# Substitutions in a minibinder against a Sphingomonas protein

The target is a putative membrane protein from Sphingomonas, and the sequence used here may be just one domain of it. Its binding site is mostly helical, with a short loop alongside, and mixes leucines with polar and charged side chains.

Target sequence: MILATSALAVSVTAVSAQTTPPIAGQSAPSFVAAASDANTYAIKASEMALSKAQRDDVKAYAKRVLDENRTLQKSLLASLRDNQRTIRTPSSALSSDRASLLSLLQKAPRGSFDNLFLTQATQVQDRAWSVYKGYAEDGTDPALKQIAIGAVQQEEQELTAGKALLPAALAGDQ

Starting binder, 67 residues: QGEDDYERRRRRFRREFERLRAELERKARRGSPEEAEFYREFIRSFDRADPDGMRQYLQMMAILLAQ

The binder faces the site with its second and third helices. All structures and changes in binding described here come from computer prediction, with nothing measured at the bench. Each variant is made from the best design so far and compared with it, and every substitution is in the binder.

## Variant 1: p.Leu20Ile and p.Glu35Lys

This pair comes out behind in the prediction. In helix 2, Glu35 only grazes target Pro109, whereas lysine rests against it and reverses the charge. Position 20, in helix 1, has no lasting target contact with either side chain. The contacts do not explain the setback.

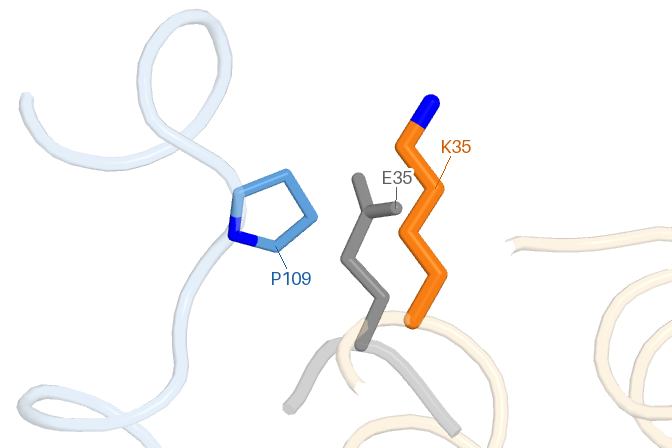
Binder p.Glu35Lys beside target Pro109, with the old side chain gray, the new one orange and target residues blue, as in all the close-ups. In every panel, a dashed line is a polar contact in that particular model; the text goes by what most predictions agree on, which may be fewer bonds.

## Variant 2: p.Ser45Thr and p.Ala62Glu

Predicted binding is weaker. Threonine's extra methyl group turns a marginal contact from helix 2 into packing against target Leu104. In helix 3, Glu62 brushes target Leu170. A charge beside a leucine may be unfavorable, but neither substitution is tested alone.

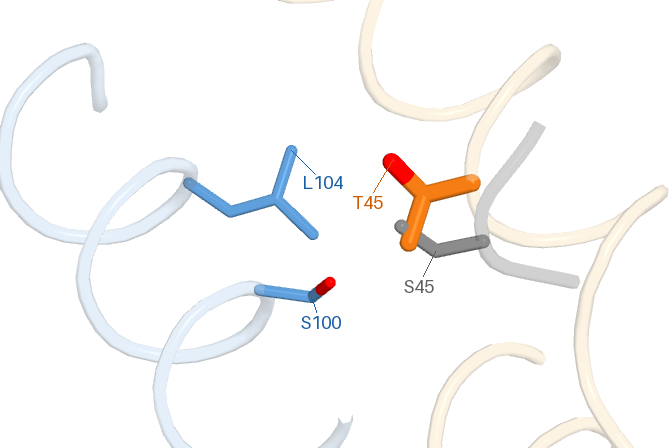
Binder p.Ser45Thr with target Ser100 and Leu104.

## Variant 3: p.Glu35Arg and p.Glu41Gln

The variant is predicted to bind more weakly. Glu41, in helix 2, hydrogen-bonds to target Ser103, lies against Leu104 and forms a salt bridge with Lys107. Glutamine keeps the first two interactions but offers the lysine only a neutral hydrogen bond. The lost charge pairing is a plausible cost, although Arg35, now against target Pro109, may contribute.

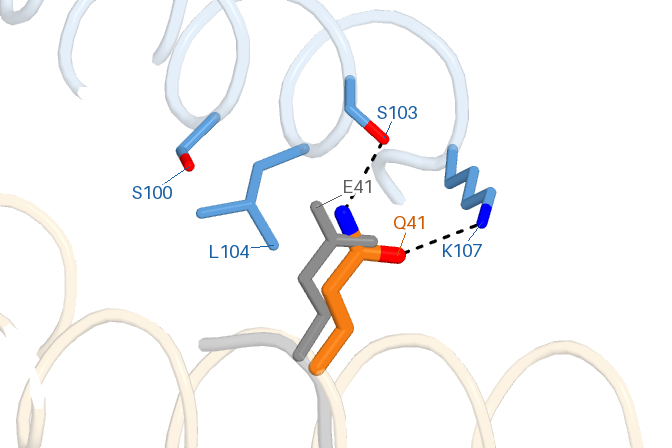
Binder p.Glu41Gln with target Ser100, Ser103, Leu104 and Lys107.

## Variant 4: p.Phe13Leu and p.Phe42His

These substitutions fall far behind in the prediction. Histidine at 42, in helix 2, still meets target Leu104, but a polar ring is probably a poorer partner for leucine than phenylalanine is. Position 13 has no stable target contact before or after, so any effect there would presumably act through the binder's fold.

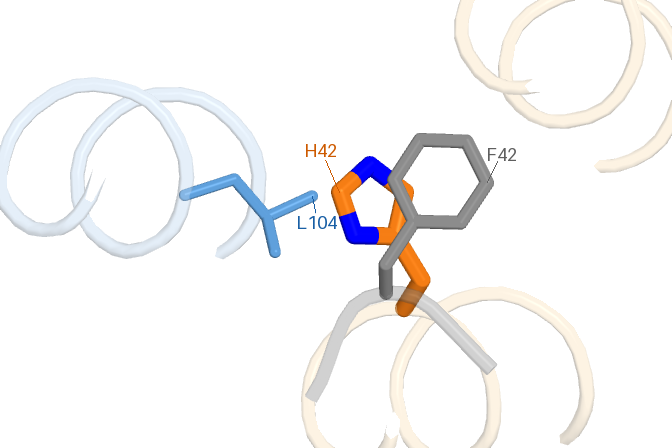
Binder p.Phe42His next to target Leu104.

## Variant 5: p.Phe13Leu and p.Glu41Arg

The prediction puts this variant behind. Arg41 preserves the contacts with target Ser103 and Leu104 but cannot form a salt bridge with Lys107, since both are positive. This suggests that the acid matters, with the caveat that Leu13, still away from the target, is also present.

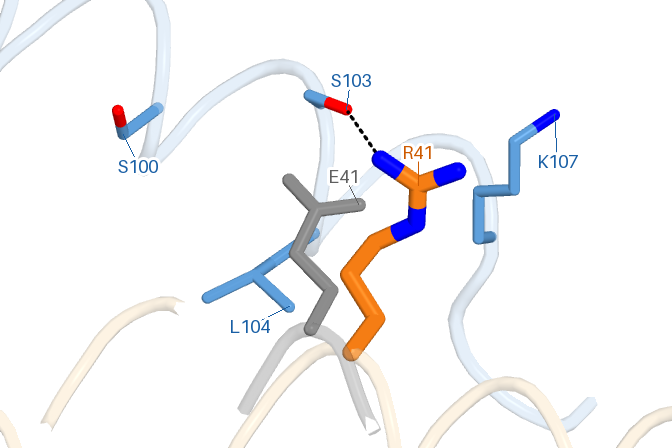
Binder p.Glu41Arg with target Ser100, Ser103, Leu104 and Lys107.

## Variant 6: p.Glu16Leu and p.Tyr57Trp

Binding is predicted to be much weaker. Tyr57, in helix 3, spans target Leu101 and Leu104, while tryptophan retains only Leu104. The larger ring may fit this hydrophobic surface less well. Position 16, in helix 1, makes no steady contact in either form.

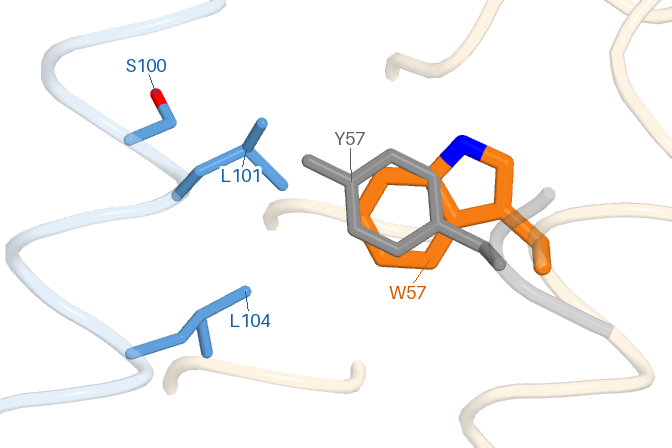
Binder p.Tyr57Trp with target Ser100, Leu101 and Leu104.

## Variant 7: p.Glu35Ala and p.Phe38Ile

The variant comes out far behind in the prediction. Phe38, in helix 2, nestles among target Leu104, Lys107, Ala108, Pro109 and Leu116. Isoleucine reaches only Lys107, Ala35 loses touch with Pro109, and the binder shifts on the target. A short, branched side chain probably cannot fill the space that the flat ring occupies.

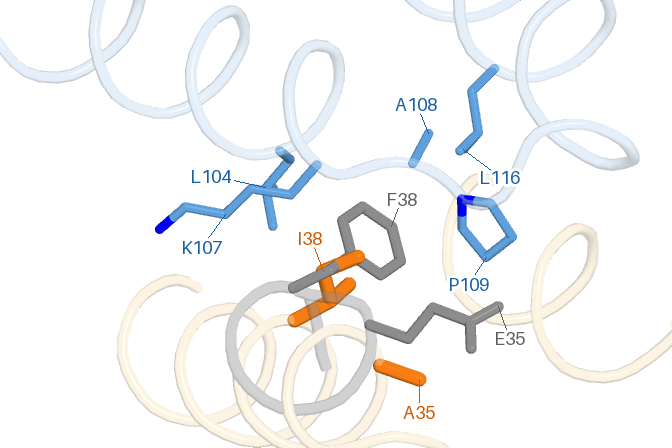
Binder p.Phe38Ile and p.Glu35Ala with target Leu104, Lys107, Ala108, Pro109 and Leu116.

## Variant 8: p.Glu16Arg and p.Gln56Asp

This design is predicted to bind more tightly. At position 56, in helix 3, aspartate keeps the packing and backbone hydrogen bond with target Gln123, and turns a hydrogen bond to Arg127 into a salt bridge. That arginine also gains a backbone hydrogen bond with binder Asp52, though it now lies near the like charge of binder Arg55. The new salt bridge is the likeliest benefit, since Arg16 stays off the interface. Both substitutions are carried forward.

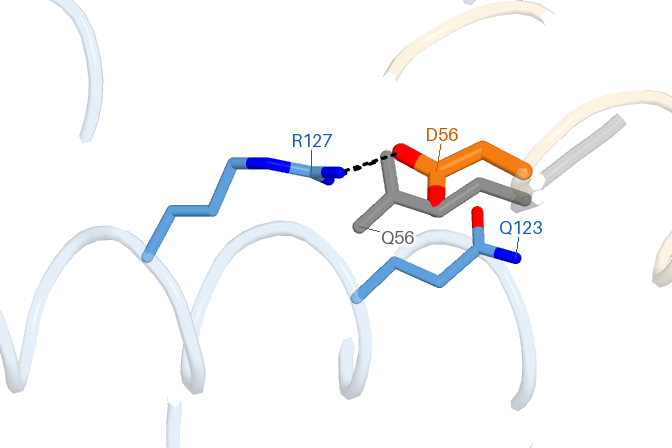
Binder p.Gln56Asp with target Gln123 and Arg127.

## Variant 9: p.Tyr39Gln, p.Glu41Asp and p.Asp52Gln

Together these come out behind in the prediction. Asp41 keeps the salt bridge to target Lys107 but, one carbon shorter, loses Ser103 and Leu104, so reach may matter as well as charge. Gln39 gives up a faint contact with target Pro109. Gln52 trades the backbone hydrogen bond with target Arg127 for packing against it and a hydrogen bond to target Thr20.

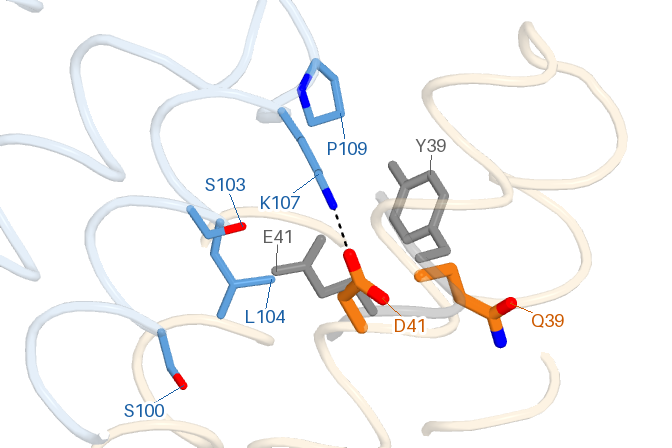
Binder p.Glu41Asp and p.Tyr39Gln with target Ser100, Ser103, Leu104, Lys107 and Pro109.

## Variant 10: p.Phe38Tyr, p.Ser45Val and p.Met60Gln

Weaker binding is predicted for this combination. Tyr38 adds a hydrogen bond to the backbone of target Leu104 but loses Leu116. Val45 settles against target Ser100 and Leu104. In helix 3, Gln60 gives up methionine's contact with target Leu101 and hydrogen-bonds to Gln120 and Gln123. The salt bridge from binder Glu37 to target Lys107 also disappears. With so many changes, the cost cannot be assigned to one substitution.

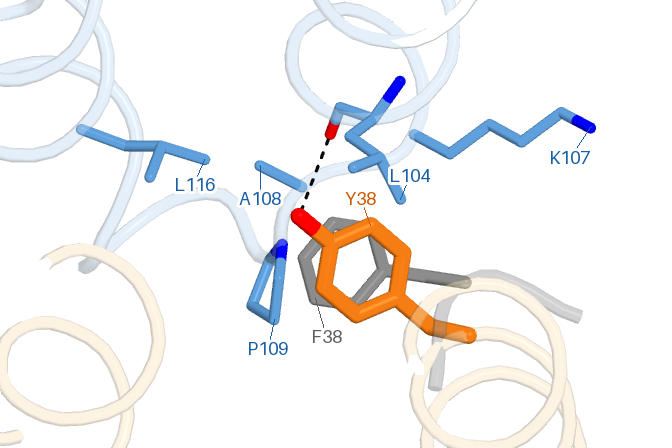
Binder p.Phe38Tyr with target Leu104, Lys107, Ala108, Pro109 and Leu116.

## Variant 11: p.Asp52Glu and p.Ala62Val

Predicted binding is about level, and neither substitution is kept. Glu52 preserves the backbone hydrogen bond with target Arg127, and Val62 only skims target Leu170. Binder Glu37 again loses its salt bridge to target Lys107, which hints that this pairing is dispensable.

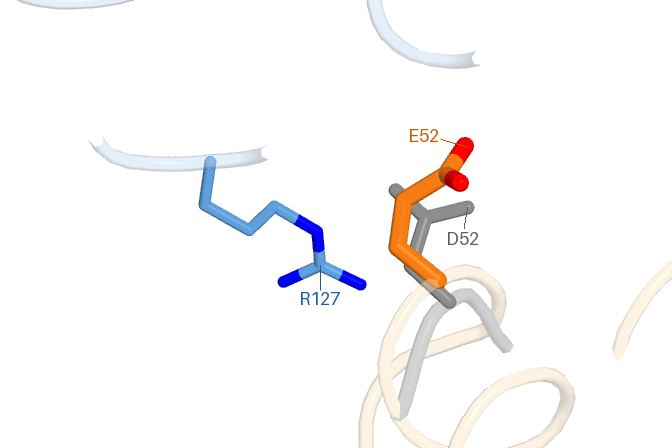
Binder p.Asp52Glu beside target Arg127.

## Variant 12: p.Glu41Arg and p.Asp56His

The prediction places this pair far behind. Arg41 makes only glancing contact with target Ser103, Leu104 and Lys107. His56 holds on to target Gln123 but forms no salt bridge with Arg127. Binder Glu37 and Asp52 lose their bonds to these basic residues too. Removing the acidic partners at both ends of the site probably explains the large drop.

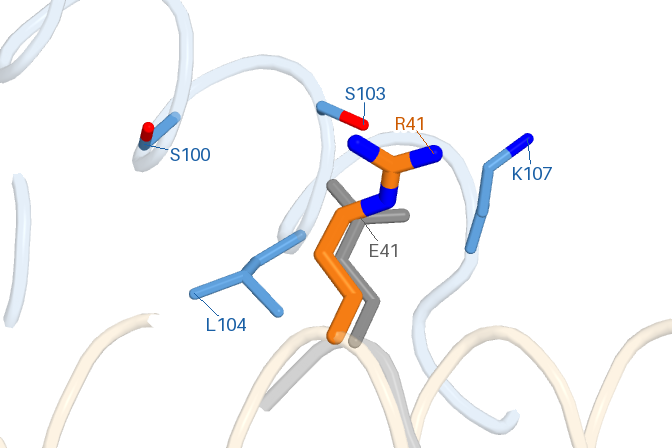
Binder p.Glu41Arg with target Ser100, Ser103, Leu104 and Lys107.

## Variant 13: p.Phe42Tyr, p.Met60Phe and p.Ile63Gln

This variant is predicted to bind far more weakly. Tyr42 still meets target Leu104, but Phe60 leaves Leu101 and Gln120 for Ser112 and Asn115, keeping Leu116. Ile63, in helix 3, lies against target Asn115, Thr119 and Leu170, whereas glutamine merely grazes Leu170. Binder Glu41 also loses its hydrogen bond to target Ser103. A rigid ring at 60 and a polar group at 63 may both disturb the seating of helix 3.

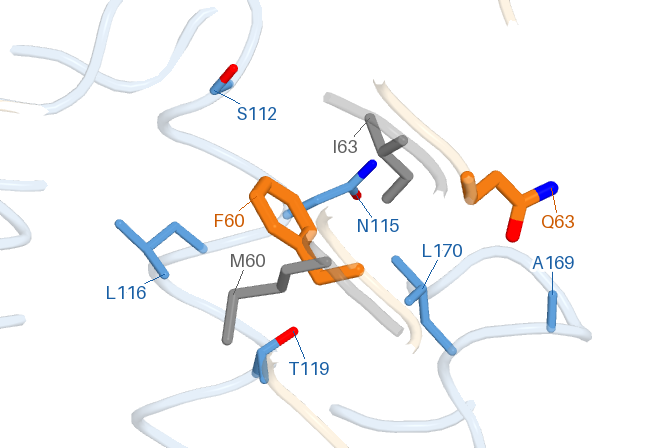
Binder p.Met60Phe and p.Ile63Gln with target Ser112, Asn115, Leu116, Thr119, Ala169 and Leu170, the old binder overlaid on the new pose.

## Variant 14: p.Phe38Tyr and p.Asp52Glu

The pair comes out behind in the prediction. Tyr38 again gains a hydrogen bond to the backbone of target Leu104 and loses Leu116. Glu52 keeps its bond with target Arg127 and adds packing there. Because Glu52 and the accompanying loss of binder Glu37's salt bridge were both tolerated in variant 11, the tyrosine is the likelier cause.

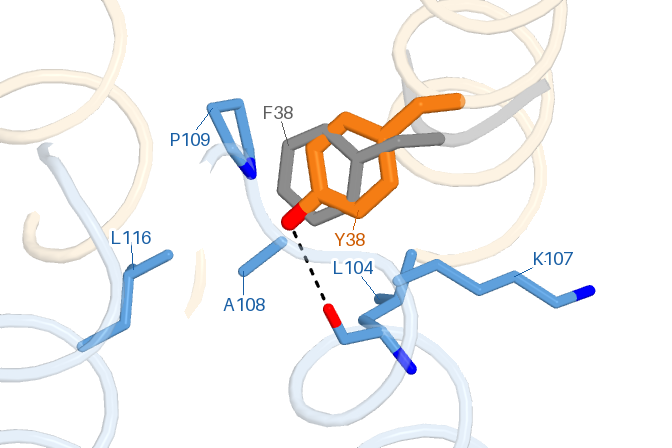
Binder p.Phe38Tyr with target Leu104, Lys107, Ala108, Pro109 and Leu116.

## Variant 15: p.Arg16Thr, p.Arg55Tyr and p.Ile63Phe

Binding is predicted to weaken. Tyr55 removes the like charge near target Arg127 and contacts target Val15 and Gln18 instead. Phe63 gains target Ser112 and Leu116 but loses Thr119, while Thr16 stays off the interface. The binder shifts, breaking its Glu41 hydrogen bond to target Ser103 and bringing its Asp50 near target Asp97. The new contacts may come at the expense of the overall fit.

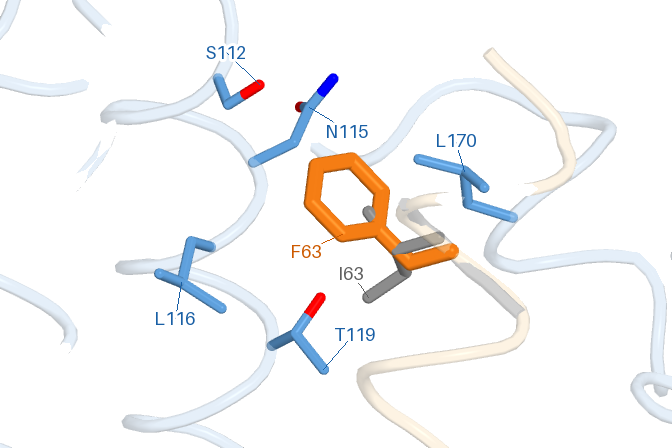
Binder p.Ile63Phe with target Ser112, Asn115, Leu116, Thr119 and Leu170, the old binder overlaid on the new pose.

## Variant 16: p.Glu35Asp, p.Met60Gln and p.Ile63Val

These substitutions come out ahead in the prediction. Gln60 loses target Leu101, stays against Leu116 and Gln120, and hydrogen-bonds to Gln120 and Gln123. An amide can both donate and accept hydrogen bonds, which suits these glutamine neighbors. Val63 keeps isoleucine's contacts with less bulk, and Asp35 rests against target Pro109. Gln60 also appeared in variant 10, so its value may depend on the accompanying changes. All three are carried forward.

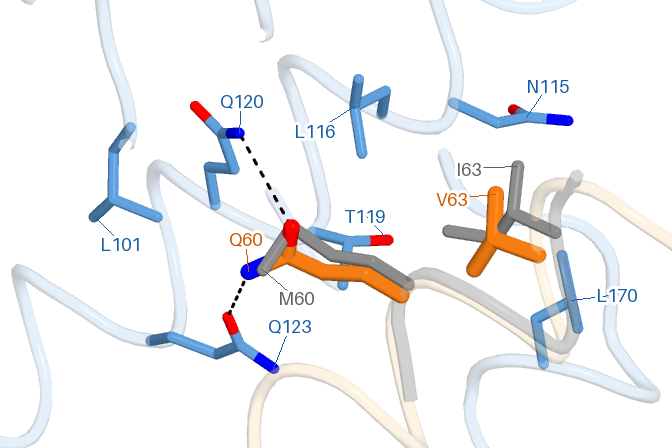
Binder p.Met60Gln and p.Ile63Val with target Leu101, Asn115, Leu116, Thr119, Gln120, Gln123 and Leu170.

## Variant 17: p.Ser45Val and p.Leu64Tyr

Tighter binding is predicted. Near the end of helix 3, Leu64 scarcely reaches target Ser112, whereas tyrosine covers Pro109, Ser112 and Leu116. Val45 lies against target Ser100, and binder Glu34 gains contact with target Pro109 and a hydrogen bond to the Arg110 backbone. Meanwhile, binder Asp35, Phe42 and Gln60 lose contact with target Pro109, Leu104 and Leu116, respectively. The ring's broader coverage is a plausible source of the gain, though it is not isolated. Both substitutions are kept.

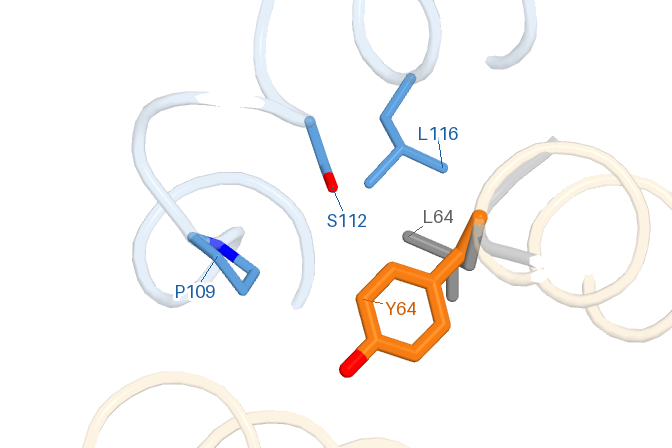
Binder p.Leu64Tyr with target Pro109, Ser112 and Leu116.

## Variant 18: p.Asp5Glu and p.Phe38Tyr

The variant falls behind in the prediction. Position 5, in helix 1, has no steady target contact. Tyr38 keeps phenylalanine's neighbors and this time makes no hydrogen bond, while binder Tyr64 loses target Ser112 and Leu116, and binder Gln67 loses its packing against target Asn115. Every variant with Tyr38 has lost ground, suggesting that the added hydroxyl fits poorly in this largely hydrophobic space.

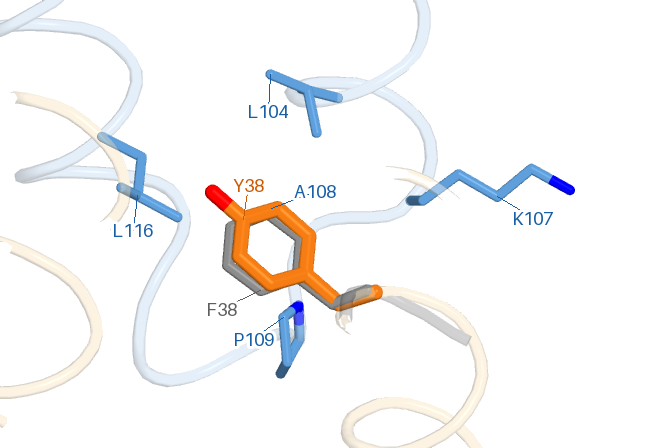
Binder p.Phe38Tyr with target Leu104, Lys107, Ala108, Pro109 and Leu116.

## The resulting design

Variant 17 is the best design overall and is predicted to bind much more tightly than the starting binder, with a confidently modelled interface. It carries p.Glu16Arg, p.Glu35Asp, p.Ser45Val, p.Gln56Asp, p.Met60Gln, p.Ile63Val and p.Leu64Tyr.

Final sequence: QGEDDYERRRRRFRRRFERLRAELERKARRGSPEDAEFYREFIRVFDRADPDGMRDYLQQMAVYLAQ

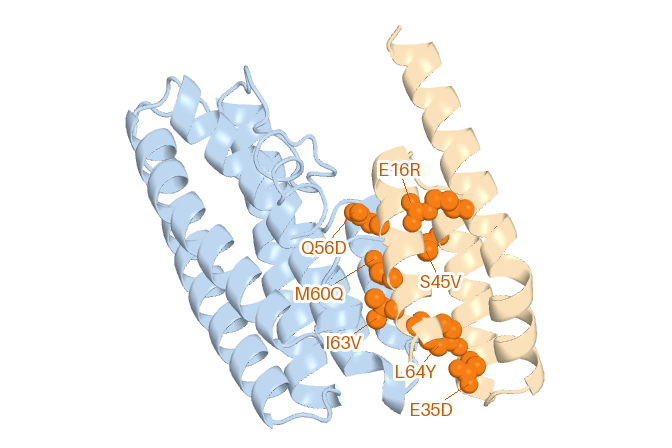
The whole final complex, with the target pale blue, the binder pale orange and side chains that differ from the start as orange spheres.

## What this target wants from a binder

The substitutions were tested in groups, so preferences at single positions are inferences. The predictions favor a hydrophobic center, with binder Phe38 among target Leu104, Pro109 and Leu116, and binder Tyr57 across target Leu101 and Leu104. Acids flank it: binder Glu41 has the charge for target Lys107 and the reach for Ser103, while binder Asp56 pairs with target Arg127.

Along helix 3, the predictions favor glutamine at 60 facing target Gln120 and Gln123, a compact aliphatic residue at 63 against Asn115 and Thr119, and tyrosine at 64 over Pro109, Ser112 and Leu116.

They disfavor designs that shorten, neutralize or reverse the acid at binder position 41, remove the acid at 56, replace Phe38 with isoleucine or tyrosine, put polar rings at 42, or add bulk at 57, 60 or 63. An extra contact appears worthwhile only when the hydrophobic center and its flanking salt bridges stay well seated.